Mutating a nanobody against a RidA family protein

The target was a protein of the RidA family, whose best-known members deaminate reactive metabolic intermediates. The site considered here included helical stretches from Lys58 to Ser70 and from Glu100 to Met105, where charged residues were mixed with small or nonpolar ones. It also took in Gly72 to Ala74, Thr76, Asp77, Pro107 and Asp108.

Target sequence: MPGQVRSVVNTKSAPEPVQAYSQAVRVSGGSLLFVSGQVAADLNGAVVGVGDAAAQTKRVLANIQAILASQGAAMTDVIEFTTYLVGRESVAGYMAGRSEVFPEMYPDGDFPTNTVLVISGLAREDFLVEISAIAALP

Starting nanobody: QVQLQESGGGLVQAGGSLRLSCAASGNILSFRNMGWYRQAPGKEREFVAAIIREDFIAYADSVKGRFTISRDNAKNTVYLQMNSLKPEDTAVYYCASLSRRYWGQGTQVTVSS

Predicted complex (target, then binder):
Amino acid sequence: MPGQVRSVVNTKSAPEPVQAYSQAVRVSGGSLLFVSGQVAADLNGAVVGVGDAAAQTKRVLANIQAILASQGAAMTDVIEFTTYLVGRESVAGYMAGRSEVFPEMYPDGDFPTNTVLVISGLAREDFLVEISAIAALP
Amino acid sequence: QVQLQESGGGLVQAGGSLRLSCAASGNILSFRNMGWYRQAPGKEREFVAAIIREDFIAYADSVKGRFTISRDNAKNTVYLQMNSLKPEDTAVYYCASLSRRYWGQGTQVTVSS
């Protein structure tokens, strides 16, 4: 039996979301899974999609999805993303990559919260996208 | 939208093998991220294996090394090859999208000792 309730908050007393995120997500009960920031690396550690923020975004989200699946969780259990993009030029690619995969991951549009930051670099120069997540499990 | 149909379950002795199939129809996008789950009587449904897009596969620790998930894109079919079966693998096996929005009806796997 699930021991945790996850609900999306949407209030007209704050600005409406303009992208694929929720104003807030309320969670009670259950357990939390903290997913370390994922980069666009394959299982051997090689960079996927060098110079291609859209390809990197899709790989990062797939890595998160795999970690969640190993725990019996789905992307719909994520309550928060924190998104780090190297350089302003990566924003368009991130949006495009996200738009390609989010409809399948969030078929009802119940998105987690998300903070998107433009930064000067990640731990390795070829990585353009890093995303961490917190998920709520029953 | 998406319809999932499992097959290949049955009764098998411990140490034996079965191959489950999950035929998917409808939106091809939903087929790209698929998984197998199982539910034993009186227990919660649990994750077994996932295939994510073209190149990423994950397994529950309890089945790693014994089960193999694969996909035939031409047939829109996901497979679960189950080797070295144990009585504790006895369950109804479900294929599902990883969003958990779409589920098959399940196929019974029974492993006798």
């Amino acid at each position: 039996m699930p021991g945790q309730v996850r609900s999306v908050v949407n209030t007209k007393s704050a600005p409406e979301p303009v992208q694929a995120y929720s104003q807030a997500v309320r969670v009670s009960g259950g357990s939390l899974l903290f997913v370390s920031g994922q980069v666009a690396a394959d299982l051997n550690g090689a960079v996927v999609g060098v110079g291609d923020a859209a390809a990197q975004t899709k790989r990062v989200l797939a890595n998160i999805q795999a970690i969640l699946a190993s725990q019996g969780a789905a992307m719909t259990d994520v309550i928060e993303f924190t998104t780090y993009l190297v350089g302003r030029e990566s924003v368009a690619g991130y949006m495009a990559g996200r738009s390609e995969v989010f409809p399948e991951m969030y078929p009802d549009g119940d998105f987690p919260t998300n903070t998107v930051l433009v930064i000067s670099g990640l731990a390795r120069e070829d990585f353009l996208v890093e995303i961490s997540a917190i998920a709520a499990l029953p | 939208q998406v319809q999932l149909q499992e097959s290949g379950g049955g009764l098998v002795q411990a140490g034996g093998s079965l191959r489950l199939s999950c035929a998917a129809s409808g939106n091809i996008l939903s087929f790209r991220n698929m998984g197998w789950y199982r539910q034993a009587p009186g227990k919660e449904r649990e994750f077994v294996a996932a295939i994510i897009r073209e190149d990423f596969i994950a397994y529950a620790d309890s089945v790693k090394g014994r089960f193999t998930i694969s996909r035939d894109n031409a047939k829109n079919t996901v497979y679960l090859q189950m080797n070295s079966l144990k009585p504790e693998d006895t369950a109804v096996y479900y294929c599902a999208s990883l969003s958990r929005r779409y589920w098959g009806q399940g196929t019974q796997v029974t492993v006798s000792s």

The structures were computed, and every effect on binding was a judgment drawn from a predicted interface, with nothing measured. Residues are numbered sequentially along each chain, without an antibody numbering scheme. Each mutant was made from, and compared with, the parent sequence, meaning the best nanobody up to that point. The starting nanobody could not be placed on the target with confidence.

Mutating serine 99 to glycine, in CDR3, lowered predicted affinity. Glycine removes the side chain and loosens the backbone, but neither version had a reliable pose, so no contact could account for the result. Ser99 stayed.

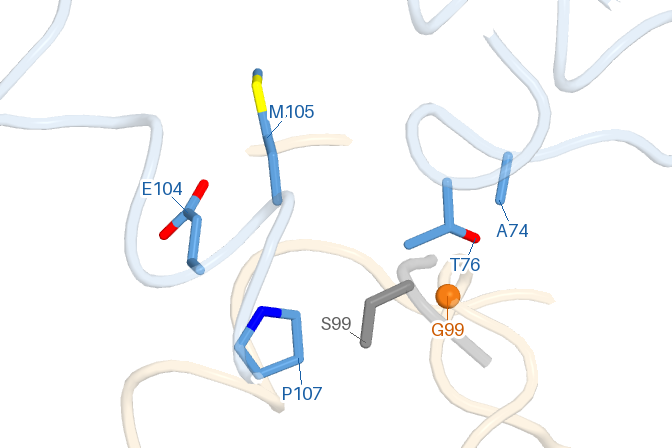
Serine 99 to glycine near target Glu104, Met105 and Pro107, with the old side chain gray, the new one orange and target residues blue. The close-ups each come from a single predicted structure, whose polar contacts are dashed; the text counts only contacts that most of the models share.

The mutant with arginine 53 changed to lysine, in CDR2, was predicted to bind worse. It kept the positive charge while giving up arginine's broad hydrogen-bonding group. With both placements uncertain, the cause was unclear, and the mutation was dropped.

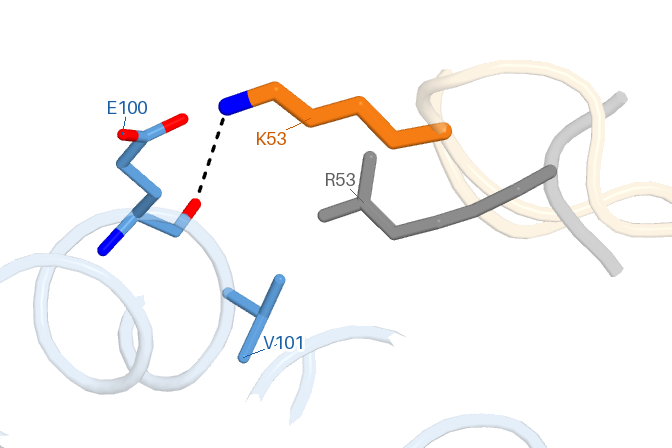
Arginine 53 to lysine, shown with target Glu100 and Val101.

Changing serine 30 to leucine, in CDR1, left predicted affinity about the same. The larger, nonpolar side chain did not settle the nanobody on the target, and the parent sequence was retained.

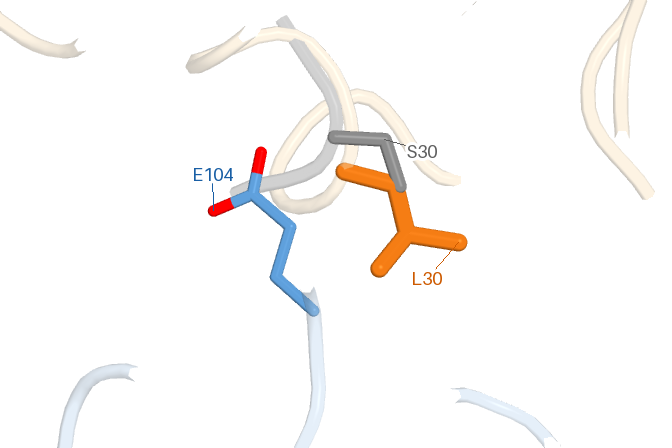
Serine 30 to leucine, shown with target Glu104.

Arginine 101 to isoleucine, in CDR3, was a predicted loss. A long, charged side chain became a branched hydrocarbon, but the models were too uncertain to show what it had been touching. Arg101 remained.

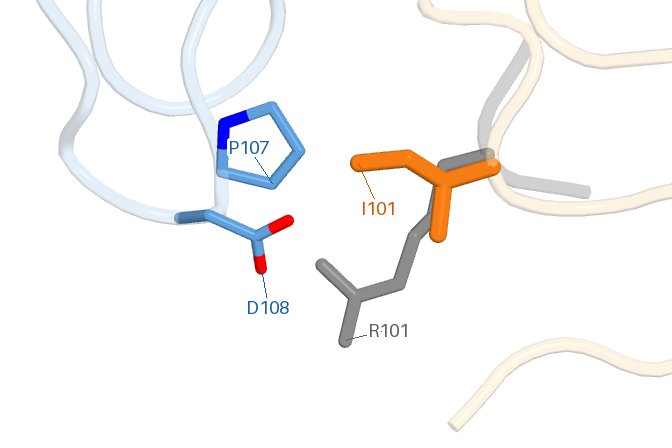
Arginine 101 to isoleucine, shown with target Pro107 and Asp108.

Converting aspartate 55 to lysine, in CDR2, was expected to hurt binding. This reversed a charge, which can turn attraction into repulsion, although neither model gave a trustworthy partner for the residue. The aspartate was kept.

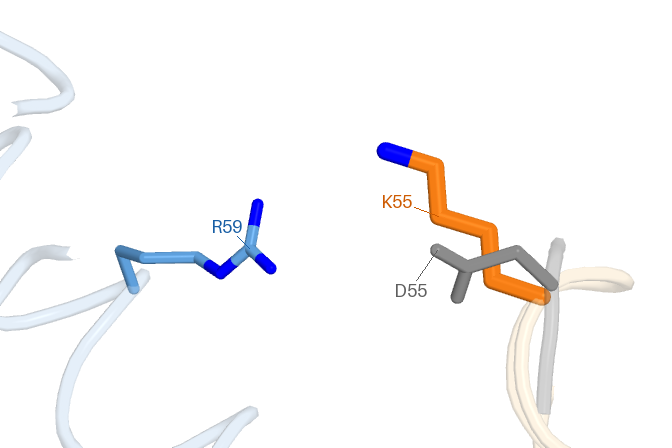
Aspartate 55 to lysine near target Arg59, with the old binder laid onto the new pose.

Leucine 98 to glutamine, in CDR3, made a poorer predicted binder. The mutation put a polar amide in place of a nonpolar group of similar size. No dependable pose was available to explain the decline, and Leu98 stayed.

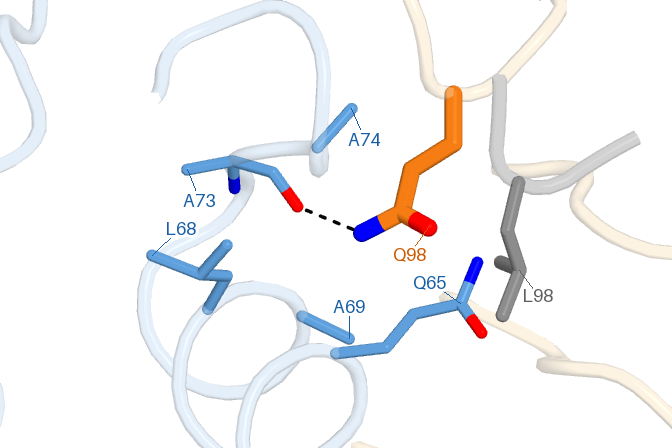
Leucine 98 to glutamine, shown with target Gln65, Leu68 and Ala69.

Replacing arginine 32 with tyrosine, in CDR1, made little difference to predicted binding. Exchanging the charge for an aromatic ring left the placement unresolved, and the mutation was not adopted.

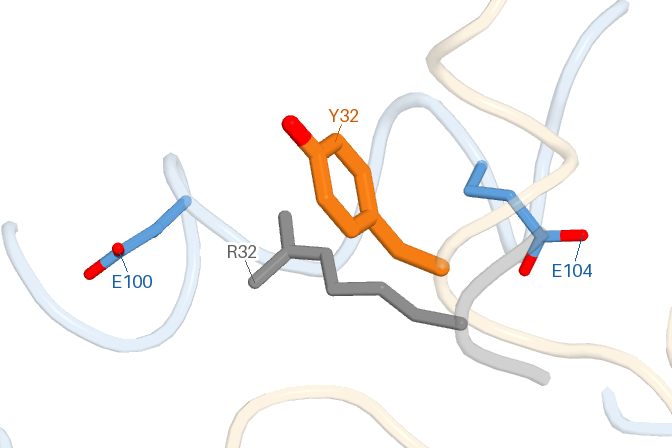
Arginine 32 to tyrosine, shown with target Glu100 and Glu104.

With phenylalanine 31 changed to valine, also in CDR1, predicted affinity was higher. The nanobody now had a credible pose, in which Val31 only grazed target Glu104. So slight a contact hardly explained the gain. One possible reading was that removing the bulky ring let the loop settle against the target. This mutant became the parent sequence.

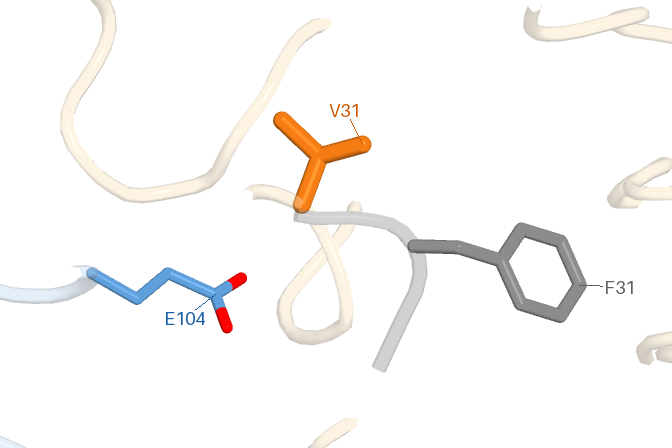
Phenylalanine 31 to valine, shown with target Glu104.

Isoleucine 52 to tyrosine, in CDR2, brought a large predicted loss. Ile52 had rested against target Ala62, Gln65 and Ala66, and with tyrosine the pose was no longer reliable. Alanines on a helix allow a neighboring side chain to come close to the backbone, so a compact hydrocarbon probably fitted where a long ring with a polar tip could not. Ile52 was retained.

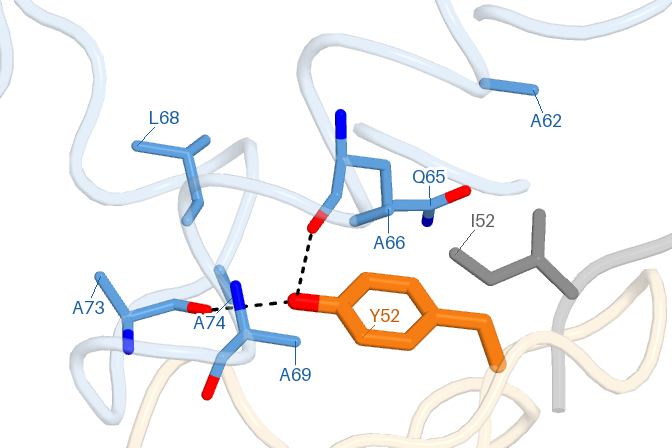
Isoleucine 52 to tyrosine, shown with target Ala62, Gln65, Ala66 and Ala69.

The mutant carrying phenylalanine 56 to isoleucine, in CDR2, was predicted to bind better. Both side chains lay against target Arg59 and Ala62, so the ring was not needed to reach them. Elsewhere, nanobody Arg32 gained a salt bridge to target Glu100, while nanobody Arg53 lost its packing against target Val101. The smaller side chain may have allowed a more favorable seating of the loops. Ile56 joined Val31 in the parent sequence.

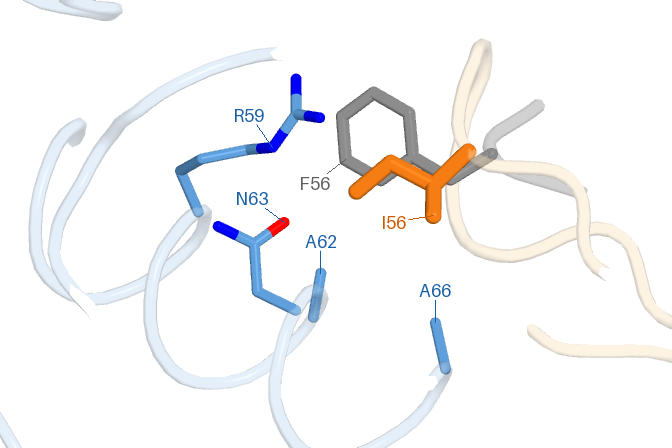
Phenylalanine 56 to isoleucine, shown with target Arg59, Ala62, Asn63 and Ala66.

For serine 30 to methionine, predicted affinity was essentially unchanged. Serine had only brushed target Glu104, whereas methionine reached across Pro103, Glu104 and Pro107, and nanobody Asn33 gained a hydrogen bond to Glu104. The added contact may have been offset by the cost of ordering a flexible side chain. As with leucine earlier, extra bulk brought no clear advantage, and Ser30 stayed.

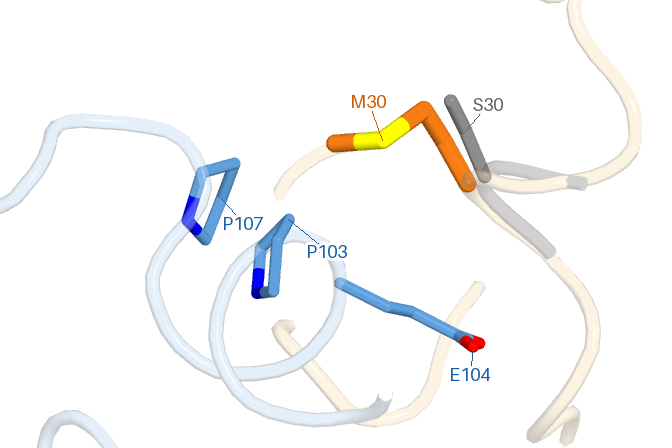
Serine 30 to methionine, shown with target Pro103, Glu104 and Pro107.

Changing alanine 58 to valine, in CDR2, gave a better predicted binder. The alanine had scarcely reached target Ala66, but valine packed against both Ala66 and Ser70. Nanobody Phe47, in the framework, lost its own contact with Ser70. Valine's additional methyl groups plausibly filled space beside these small target residues well enough to outweigh that loss. Val58 was carried into the parent sequence.

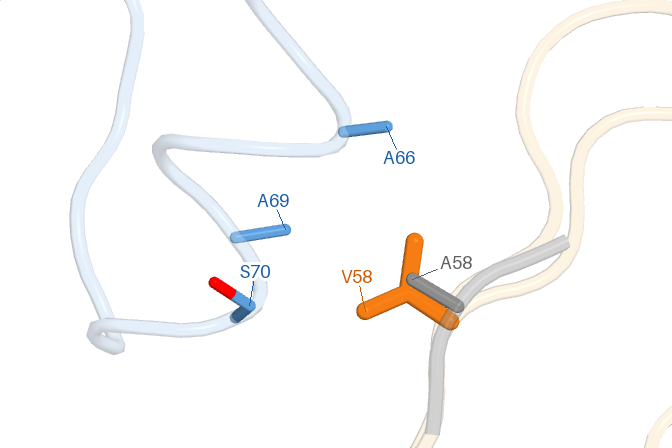
Alanine 58 to valine, shown with target Ala66, Ala69 and Ser70.

Asparagine 33 to serine, in CDR1, was expected neither to help nor to hurt appreciably. Asn33 had hydrogen-bonded to target Gln65 and packed against Gln65 and Glu104. Serine kept only a backbone hydrogen bond to Glu104. Meanwhile, nanobody Arg53 formed a salt bridge with Glu104 and was no longer close to the like charge of target Lys58. That improved charge pairing may have compensated for the missing contacts. The parent sequence kept Asn33.

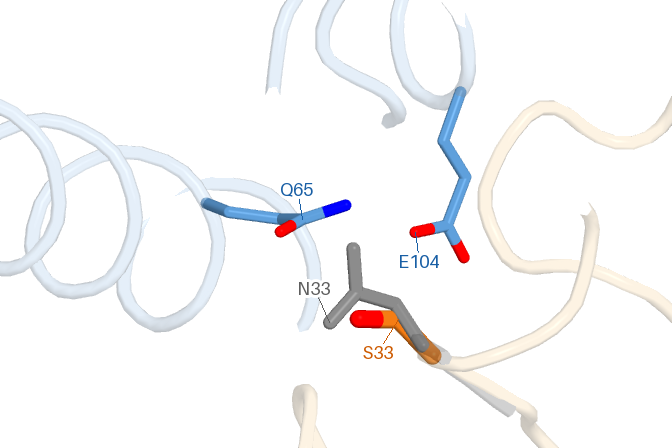
Asparagine 33 to serine, shown with target Gln65 and Glu104.

Mutating arginine 32 to glutamine left predicted binding at about the same level. Glutamine lost the packing against target Glu104 but preserved the backbone hydrogen bond to it. The salt bridge to target Glu100 seen earlier was already absent in this parent sequence. Together with the tyrosine mutant, this suggested that a positive charge here was dispensable. Arg32 nevertheless remained, since nothing had been gained.

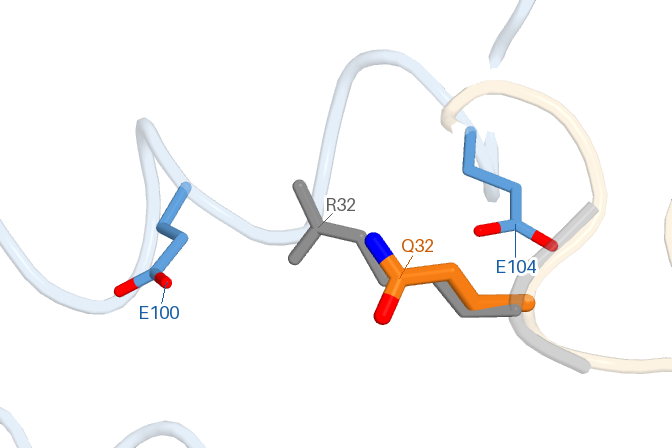
Arginine 32 to glutamine, shown with target Glu100 and Glu104.

With arginine 101 changed to proline, predicted affinity was far lower. Arg101 had lain against target Pro107 and formed a salt bridge with Asp108, whereas proline made only marginal contact with target Thr76, and the pose shifted. Nanobody Arg32 and Asn33 lost their backbone hydrogen bonds to target Glu104, and Asn33 lost its bond to Gln65. New interactions did not make up the difference: Arg32 formed a salt bridge and Asn33 a different hydrogen bond with Glu104, and nanobody Tyr37 bonded to the backbone of target Ala69. Isoleucine had also been a predicted loss here, so arginine's charge and reach probably mattered, with proline's rigidity perhaps adding to the damage. The mutation was discarded.

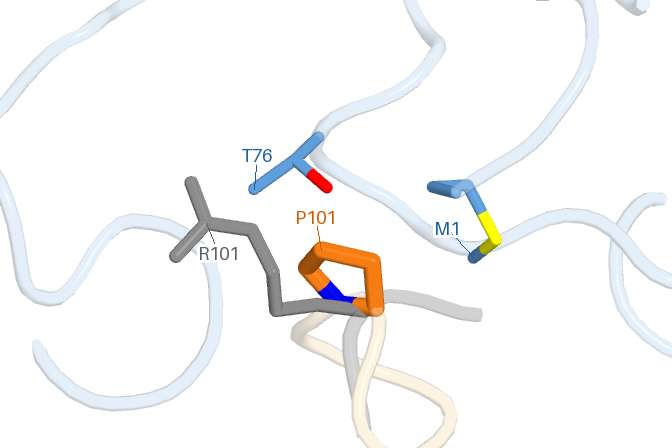
Arginine 101 to proline near target Met1 and Thr76, with the old binder laid onto the new pose.

The best design overall combined phenylalanine 31 to valine, phenylalanine 56 to isoleucine and alanine 58 to valine. It was predicted to bind far better than the starting nanobody, although confidence in its interface was only moderate.

Final nanobody: QVQLQESGGGLVQAGGSLRLSCAASGNILSVRNMGWYRQAPGKEREFVAAIIREDIIVYADSVKGRFTISRDNAKNTVYLQMNSLKPEDTAVYYCASLSRRYWGQGTQVTVSS

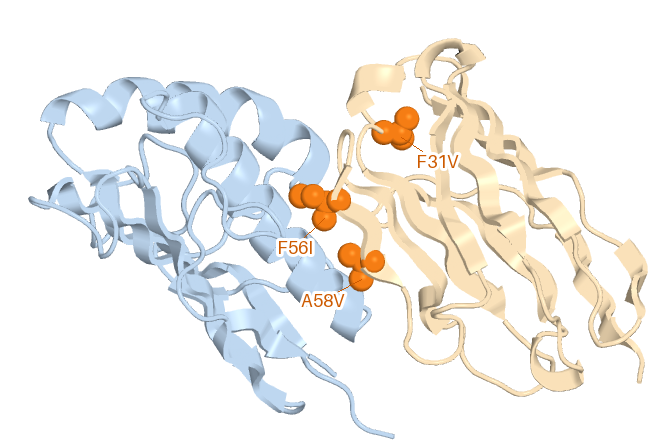
The whole final complex, with the target pale blue, the nanobody pale orange and the side chains that differ from the start as orange spheres.

The predictions favored compact, branched nonpolar side chains along the target helix from Arg59 to Ser70. Nanobody Ile52, Ile56 and Val58 covered this face, supported by Phe47 on target Ala69 and Leu98 on target Gln65. Around that patch, they favored complementary charges: nanobody Asp55 with target Arg59, nanobody Arg101 with target Asp108, and nanobody Arg100, which was never varied, with target Asp77. Nanobody Ser99 and Arg101 also rested on target Pro107. In CDR1, valine was preferred to phenylalanine at position 31, while positions 32 and 33 held target Glu104 through backbone hydrogen bonds and tolerated the other side chains tried.

The models argued against aromatic bulk at nanobody positions 31, 52 and 56, and most strongly against tyrosine at 52 and proline at 101. Lysine at 53 or 55, glutamine at 98, glycine at 99 and isoleucine at 101 were also disfavored, though on weaker evidence because those mutants lacked a reliable pose. Simply adding contact, as at position 30, brought no predicted gain. The predictions favored side chains sized to the helix surface, with the surrounding salt bridges left intact.